An aspartate heading a run of three acidic residues was the most distinctive feature of this site on a DUF2958 domain-containing protein from Sphingomonas. Its loop lay alongside strands and helices that mixed further charges with hydrophobic side chains. The binder was an antibody Fv, numbered here sequentially along each chain. All structures and effects on binding came from computation, and none was measured.

Target: MEIWFTQAERMRLLEAGAKALDDESIIPIARLFQPDGPGVWLVGELDPGNTGIAYGLADIGVGVPELGSFDLAELAMLRGALNLSVERDLAFVPRATLAELGRWATAAGRIVR

Starting design: VH: EVQLQESGPSLVKPSQTLSLTCSVTGDLSLVLSLSWIRKFPGNKLEYMGYILYDDTTYYHPSLKSRISITRDTSKNQHYLQLSSVTTEDTATYYCANKRGYYWGEGTLVTVSA VL: DIVLTQSPATLSVTPGDSVSLSCRASQSISSLLHWYQQKSHESPRLLIKYASTLLSGIPSRFSGSGSGTDFTLSINSVETEDFGMYFCQQDRRLPWTFGGGTKLEIK

Co-folded model of the target and the binder:
Amino acid sequence: MEIWFTQAERMRLLEAGAKALDDESIIPIARLFQPDGPGVWLVGELDPGNTGIAYGLADIGVGVPELGSFDLAELAMLRGALNLSVERDLAFVPRATLAELGRWATAAGRIVR
Amino acid sequence: EVQLQESGPSLVKPSQTLSLTCSVTGDLSLVLSLSWIRKFPGNKLEYMGYILYDDTTYYHPSLKSRISITRDTSKNQHYLQLSSVTTEDTATYYCANKRGYYWGEGTLVTVSA
Amino acid sequence: DIVLTQSPATLSVTPGDSVSLSCRASQSISSLLHWYQQKSHESPRLLIKYASTLLSGIPSRFSGSGSGTDFTLSINSVETEDFGMYFCQQDRRLPWTFGGGTKLEIK
Repeated sequence: MEIWFTQAERMRLLEAGAKALDDESIIPIARLFQPDGPGVWLVGELDPGNTGIAYGLADIGVGVPELGSFDLAELAMLRGALNLSVERDLAFVPRATLAELGRWATAAGRIVR
Repeated sequence: EVQLQESGPSLVKPSQTLSLTCSVTGDLSLVLSLSWIRKFPGNKLEYMGYILYDDTTYYHPSLKSRISITRDTSKNQHYLQLSSVTTEDTATYYCANKRGYYWGEGTLVTVSA
Repeated sequence: DIVLTQSPATLSVTPGDSVSLSCRASQSISSLLHWYQQKSHESPRLLIKYASTLLSGIPSRFSGSGSGTDFTLSINSVETEDFGMYFCQQDRRLPWTFGGGTKLEIK
């Protein structure tokens, strides 16, 4: 069971998911990362009809960050090299849209801050 | 509310380049990233590719050598070019926003000698 | 590529019947499966996202279920306006693919 979001954030994520705006109009709310691996996920929406599905920018460390959907239960089960779980980046300050962040990530080959 | 409309020649000769335009009107914030999809005779659908707001593209591997997806933001238009066509490219061509919520009416393109 | 197999290919029914359409994926796609309706001479219309999320404006007689590899679109009490093609589509992995479709036709 993932516990990365506060109740308020979860409500904002679900509200954003109901709107389903274009990538240029979505500001990510949360950053998730592997402390012992390359994965980074920027989360902009949760689907209100299937709340385990997120929409955002995913980078699993293969040089191809992707805008799209991902399954939070799969992330909750993911373990890195030291058998650590995916964590919430509490220092994340969203400053750009998913599309802008995706563009920068593609240029860098990974999600950048 | 947003409207998408494909336009272009309905008949193209083999070896020529198929060129289509997708015009977007209404709430443009809903369609900044755009996809091209085609439906062959026999109801087979193929996702051809997409273009993001920053002109980043994805192309289906089978089309990569022949396809170009571009856009002109000043005209709110997106373009599909498919070179070296054969009768196998006869299909109804659609544009849609990348997330699949809004589709154009489609335009039938016949490739015939 | 992820192959989506839809069955049956054709389903003949009388208005008022309830039906289920199947879509099976060649590998797990989690819940990243979407359903489209396409009537004659129209463009596809998105009905359901993420296996079960009914879009705004779609009649409540439509529902979706499934996860992993097996998915179902259900129509409770088919109306005359529902006849046409139904396609499933996945966006778990590129290239994104569609199923072969199920034709829902009047008996």

In the starting model, the heavy chain met the acidic loop, formed by target Asp22, Asp23 and Glu24, while the light chain lay across target Asp47, Ile53, Ser69 and Asp71. Each mutant was made from the working design, the best so far, and compared with it.

The first replacement was heavy-chain Arg99→Ile, in CDR-H3. The arginine had formed a salt bridge with target Glu45, hydrogen-bonded to the Leu21 backbone and rested against Ala20 and Tyr55. The mutant ranked worse and could not be placed confidently. Isoleucine offered a hydrophobic surface, but probably lacked the reach and charged tip that this spot required.

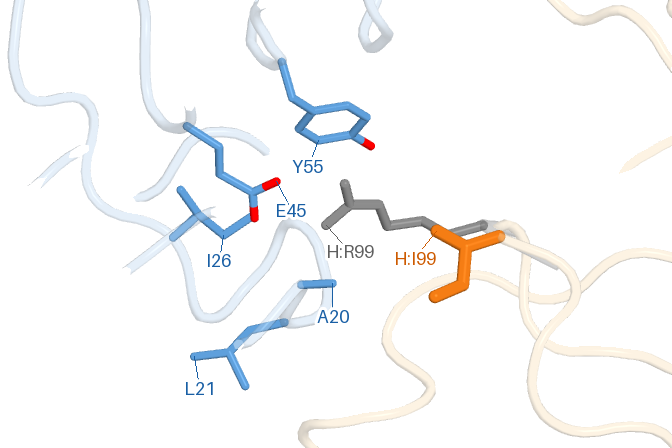
Heavy-chain Arg99→Ile overlaid on the earlier pose near target Leu21, Glu45 and Tyr55, with the old side chain gray, the new one orange and target residues blue. In every panel, a dashed line is a polar contact in that particular model; the text goes by what most predictions agree on, which may be fewer bonds.

Heavy-chain Arg99→Asp put a short acid in place of the same arginine. This was a predicted loss, with no reliable pose. A carboxylate could not pair with target Glu45 and may have been repelled by it.

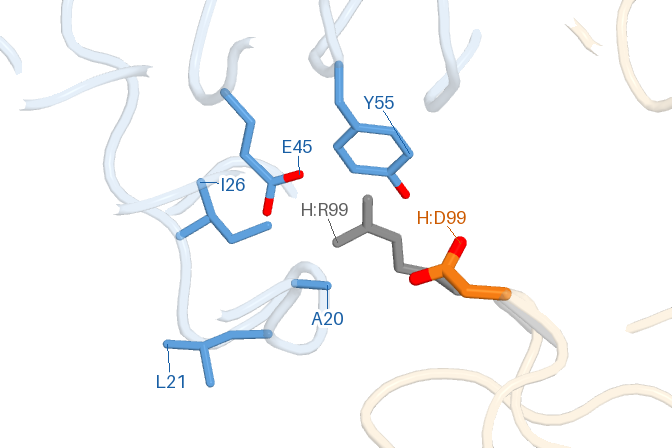
Heavy-chain Arg99→Asp overlaid on the earlier pose near target Leu21, Glu45 and Tyr55.

Next door, heavy-chain Lys98→Tyr replaced the salt-bridge partner of target Asp23. Computed binding went down, and the model of the complex became uncertain. A neutral ring presumably could not make up for the positive charge removed from beside the acidic loop.

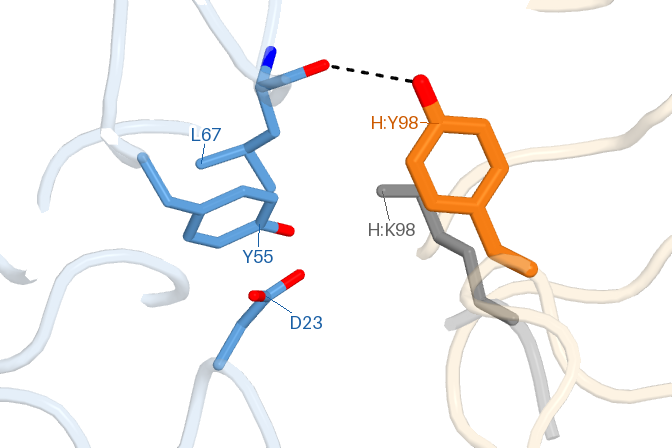
Heavy-chain Lys98→Tyr near target Asp23, Tyr55 and Leu67.

Light-chain Ser30→Ala took the hydroxyl from a CDR-L1 serine that lay against target Asp71 and hydrogen-bonded to it. The replacement was predicted to be damaging and left the pose in doubt. Because the two residues are close in size, the missing hydrogen bond was the likeliest cause.

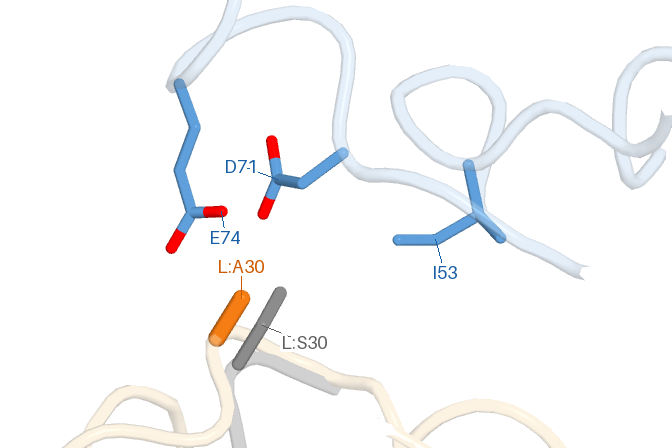
Light-chain Ser30→Ala near target Ile53, Asp71 and Glu74.

Light-chain Ser30→Gly removed that side chain altogether. It ranked worse, again without a dependable structure. Glycine had no side-chain donor for target Asp71 and may also have loosened the loop.

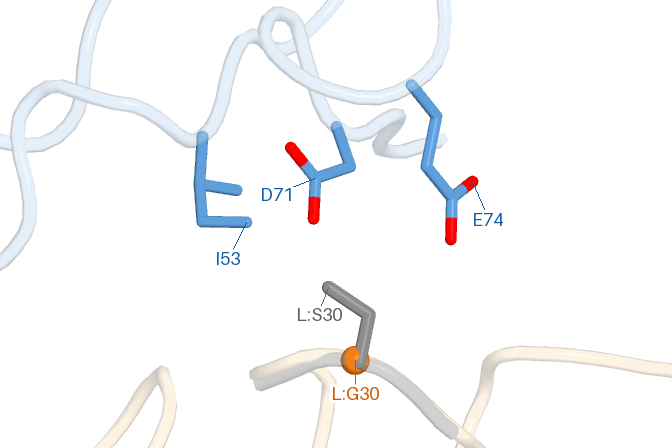
Light-chain Ser30→Gly overlaid on the earlier pose near target Asp71 and Glu74.

In CDR-H2, heavy-chain Tyr53→Ser shortened a residue that had leaned on target Glu24. The result was a predicted gain, and this mutant became the working design. The serine kept the contact and hydrogen-bonded to Glu24 through both backbone and side chain, suggesting that a small polar residue let the carboxylate approach more closely. Elsewhere, light-chain Lys49 gained a salt bridge with target Asp47, and heavy-chain Arg99 lost contact with target Ala20.

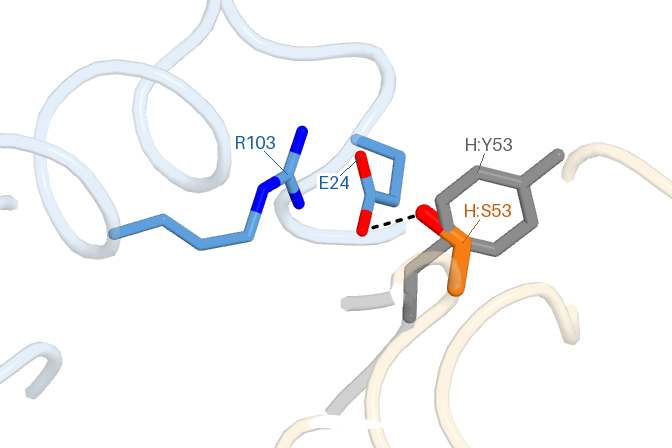
Heavy-chain Tyr53→Ser near target Glu24 and Arg103.

Heavy-chain Leu30→Ile + heavy-chain Leu32→Gly + light-chain Ser30→Leu altered both chains. Leu30 had only grazed target Leu21 and Asp22. Leu32 had lain against target Asp22 and Glu24, its backbone bonded to Asp22, and Ser30 had held target Asp71. Computed binding fell sharply, and no convincing pose emerged. Losing the serine hydroxyl may have contributed, but the three effects could not be separated.

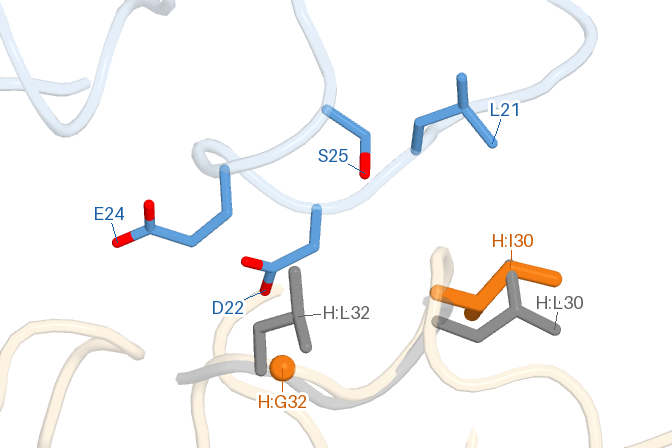
Heavy-chain Leu32→Gly and Leu30→Ile near target Leu21, Asp22 and Glu24.

Heavy-chain Arg99→Gly + light-chain Tyr50→Pro combined removal of target Glu45's partner with a change in CDR-L2. Tyr50 had covered target Asp47, Ile53 and Ser69, hydrogen-bonding to Ser69 and, through its backbone, to target Asn50. The mutant ranked far worse, its placement unresolved. Either replacement could have been responsible, since glycine had no charge and proline had neither an aromatic ring nor a backbone donor.

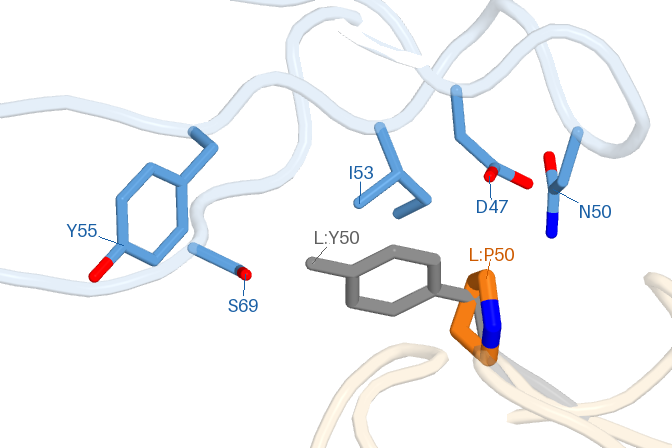
Light-chain Tyr50→Pro overlaid on the earlier pose near target Asp47, Asn50, Ile53 and Ser69.

Heavy-chain Leu30→Ile was then tried alone, at the CDR-H1 position that skimmed target Leu21 and Asp22. It was a predicted loss. The isoleucine brushed only Asp22, a difference too small to explain the result, though branching near the backbone might have disturbed the loop.

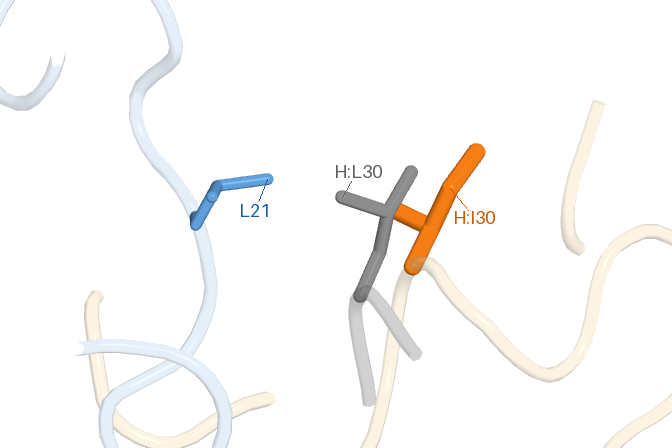
Heavy-chain Leu30→Ile near target Leu21.

Light-chain Ser30→Lys exchanged the hydroxyl bonded to target Asp71 for a positive charge. This was predicted to be severely damaging and yielded no trustworthy pose. Although target Asp71 and Glu74 were both acidic, the position apparently needed a short donor, and a long lysine may not have fitted.

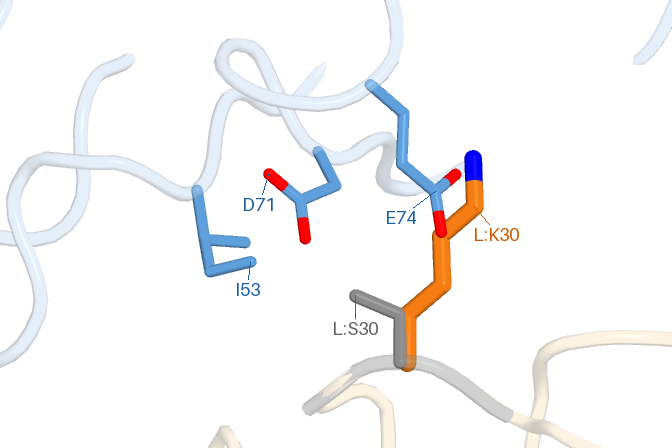
Light-chain Ser30→Lys overlaid on the earlier pose near target Asp71 and Glu74.

Heavy-chain Leu30→Arg revisited the leucine at the fringe of target Leu21 and Asp22. The replacement was predicted to be tolerated, ranking about level, and the working design kept its leucine. The arginine hydrogen-bonded to the backbone of target Lys19, but an exposed bond of this kind may gain little over one to water.

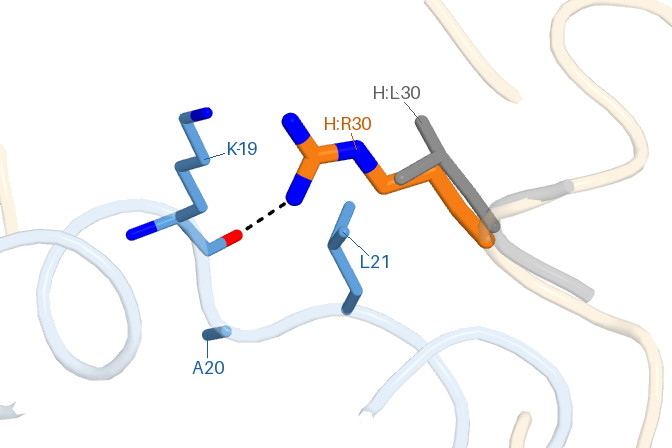
Heavy-chain Leu30→Arg near target Lys19, Ala20 and Leu21.

Heavy-chain Asp54→Gly + Lys98→Arg changed two charged residues, which in the working design formed salt bridges with target Arg103 and Asp23, respectively. Computed binding went up, and both replacements were carried forward. Arg98 preserved the Asp23 bridge and added a hydrogen bond to target Tyr55, while Gly54 scarcely reached Arg103. Heavy-chain Tyr102 also settled against target Ala20. The broader bonding capacity of arginine was a plausible cause, though neither replacement was tested alone.

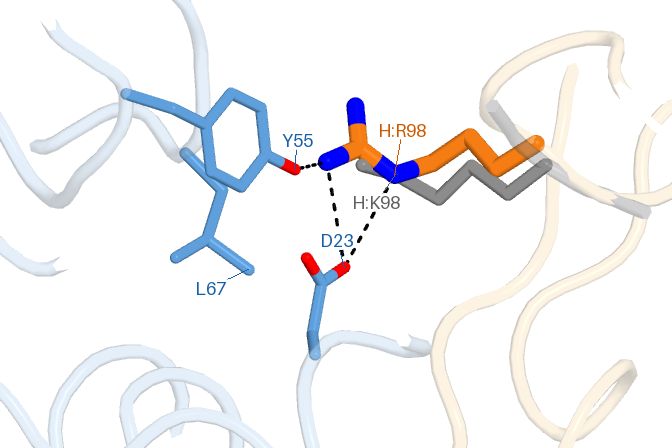
Heavy-chain Lys98→Arg near target Asp23, Tyr55 and Leu67.

Heavy-chain Leu52→Ile + light-chain Lys49→Gln + light-chain Tyr50→Leu came next. Leu52 had touched target Leu67, framework Lys49 had bonded to target Asp47 and the Gly17 backbone, and Tyr50 had spanned target Asp47, Asn50, Ile53 and Ser69. The predicted loss was large, with no credible arrangement of the complex. Stripping a charge and a hydroxyl-bearing ring from beside Asp47 could account for it, but the isoleucine could not be cleared.

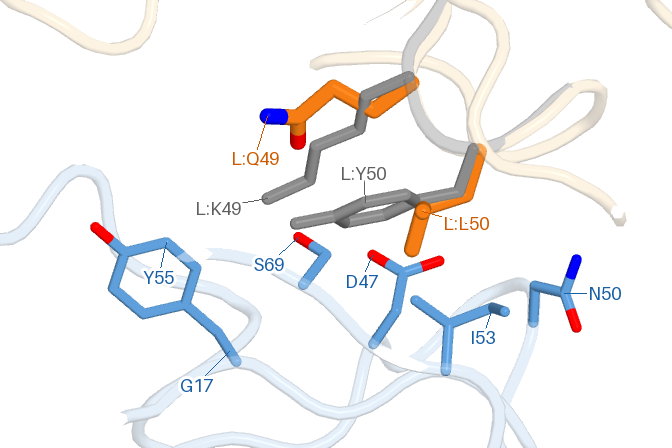
Light-chain Tyr50→Leu and Lys49→Gln overlaid on the earlier pose near target Gly17, Asp47, Ile53 and Ser69.

Heavy-chain Ser29→Arg + Leu32→Arg + Leu52→Phe involved CDR-H1 and CDR-H2. Ser29 had lightly touched target Asp22 and Ser25, Leu32 had met target Asp22 and Glu24, and Leu52 had rested on target Leu67. The mutant ranked far better and became the working design. Arg29 made a backbone-to-backbone hydrogen bond with Asp22, and Arg32 retained the backbone bond to Asp22 and the contact with Glu24. Phe52 extended from Leu67 to target Ala99 and Gly102, where small helix residues presumably left room for a ring. The added positive charge probably suited the acidic loop, but this mutant could not apportion the credit.

Other contacts shifted too. Heavy-chain Ser33 gained a side-chain bond to target Asp22, and heavy-chain Leu30 closed on target Leu21. Heavy-chain Ser53 now bonded to target Glu24 only through its backbone, while heavy-chain Tyr102 left target Ala20 and light-chain Ser31 lost its bond to target Asn50.

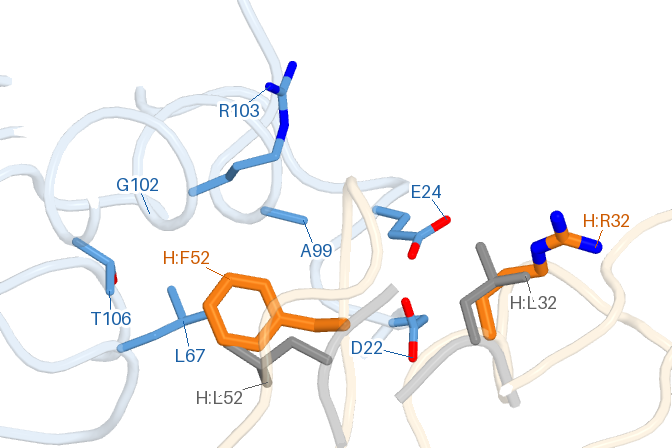
Heavy-chain Leu52→Phe and Leu32→Arg near target Asp22, Glu24, Leu67, Ala99 and Gly102.

Heavy-chain Ser33→Asn + light-chain Leu32→Phe + light-chain Tyr50→Pro replaced a serine bonded to target Asp22, a leucine lying on target Ile53 and Ser69, and the tyrosine that shared that surface. Computed binding dropped steeply, and the pose was unreliable. Every mutant lacking Tyr50 had now fared badly, although always with other replacements, and the larger residues at the other two positions may have caused crowding.

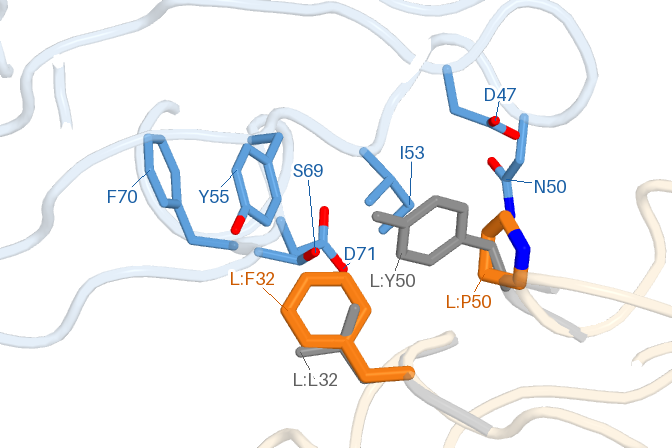
Light-chain Tyr50→Pro and Leu32→Phe overlaid on the earlier pose near target Asp47, Ile53 and Ser69.

Heavy-chain Arg32→Leu restored the original residue where arginine lay against target Glu24 and bonded through its backbone to target Asp22. The reversion ranked far worse. Leucine made no persistent contact, heavy-chain Phe52 slipped off target Ala99, and heavy-chain Ser53 lost its backbone bond to Glu24. Arg32 thus mattered in its own right in this design, perhaps by steadying neighbouring contacts through attraction to the acidic loop, although it showed no salt bridge.

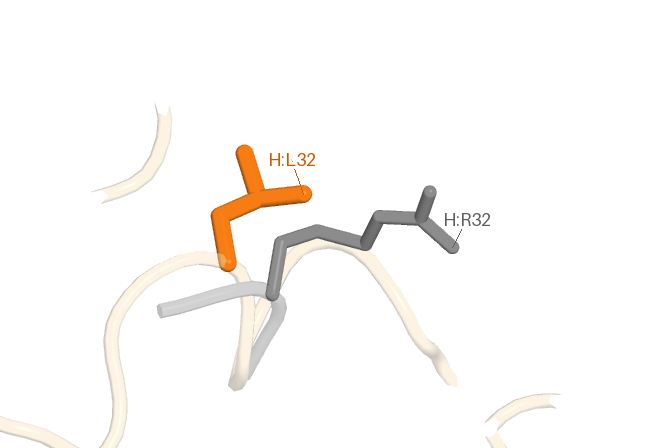
Heavy-chain Arg32→Leu, with the earlier binder overlaid on the new pose and no target residue close enough to be drawn.

Light-chain Ser30→Glu substituted an acid for the serine bonded to target Asp71. A large predicted loss followed. The glutamate pressed against target Glu74 and sat close to Asp71, making repulsion a likely cause. On the heavy chain, Phe52, Ser53 and Thr56 also lost contacts with target Ala99, Glu24 and Thr106, respectively.

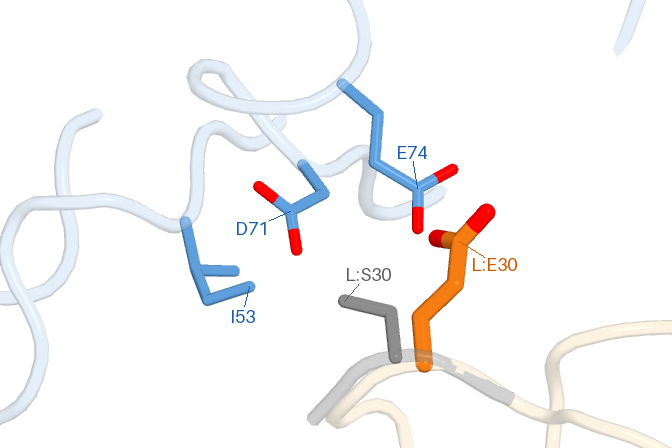
Light-chain Ser30→Glu near target Ile53, Asp71 and Glu74.

Heavy-chain Val31→Met + Thr56→Leu enlarged a residue with only a glancing contact to target Asp22 and another that rested on target Thr106. The pair was predicted to be damaging. Both contacts persisted much as before, but heavy-chain Phe52 no longer reached target Gly102. Extra bulk may have nudged the ring away, though the contacts gave no firm explanation.

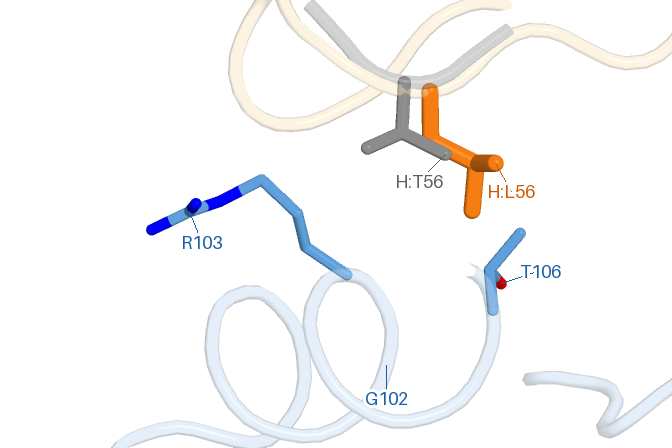
Heavy-chain Thr56→Leu near target Gly102, Arg103 and Thr106.

The best design overall therefore carried heavy-chain Ser29→Arg + Leu32→Arg + Leu52→Phe + Tyr53→Ser + Asp54→Gly + Lys98→Arg, with the light chain unchanged. It ranked far better than the start, and its interface was predicted with confidence.

Final design: VH: EVQLQESGPSLVKPSQTLSLTCSVTGDLRLVRSLSWIRKFPGNKLEYMGYIFSGDTTYYHPSLKSRISITRDTSKNQHYLQLSSVTTEDTATYYCANRRGYYWGEGTLVTVSA VL: DIVLTQSPATLSVTPGDSVSLSCRASQSISSLLHWYQQKSHESPRLLIKYASTLLSGIPSRFSGSGSGTDFTLSINSVETEDFGMYFCQQDRRLPWTFGGGTKLEIK

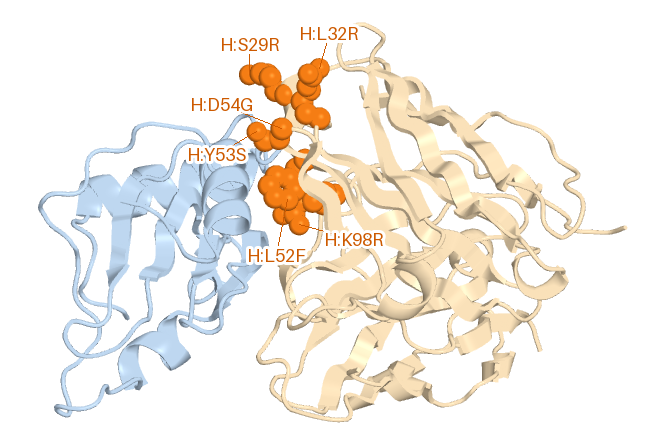
The whole final complex, with the target pale blue, the binder pale orange and side chains that differ from the start as orange spheres.

Against this target, the predictions favored positive charge at particular heavy-chain positions: arginine at 99 for target Glu45, a basic residue at 98 for target Asp23, and arginine at 32 beside target Asp22 and Glu24. They also favored a small polar residue at heavy-chain 53 facing Glu24. Phenylalanine at heavy-chain 52 fitted the patch of target Leu67, Ala99 and Gly102, though its contribution was never isolated.

On the light chain, the predictions favored serine at 30 as a short donor to target Asp71, since every alternative tried there ranked lower. With less direct evidence, they favored keeping Tyr50 over target Asp47, Ile53 and Ser69. They weighed against acids facing the target's carboxylates, neutral replacements for heavy-chain Arg32, Arg98 or Arg99, and isoleucine at heavy-chain 30. Nor was added positive charge enough in itself: it was predicted to help only where the side chain's length and position suited the surface opposite.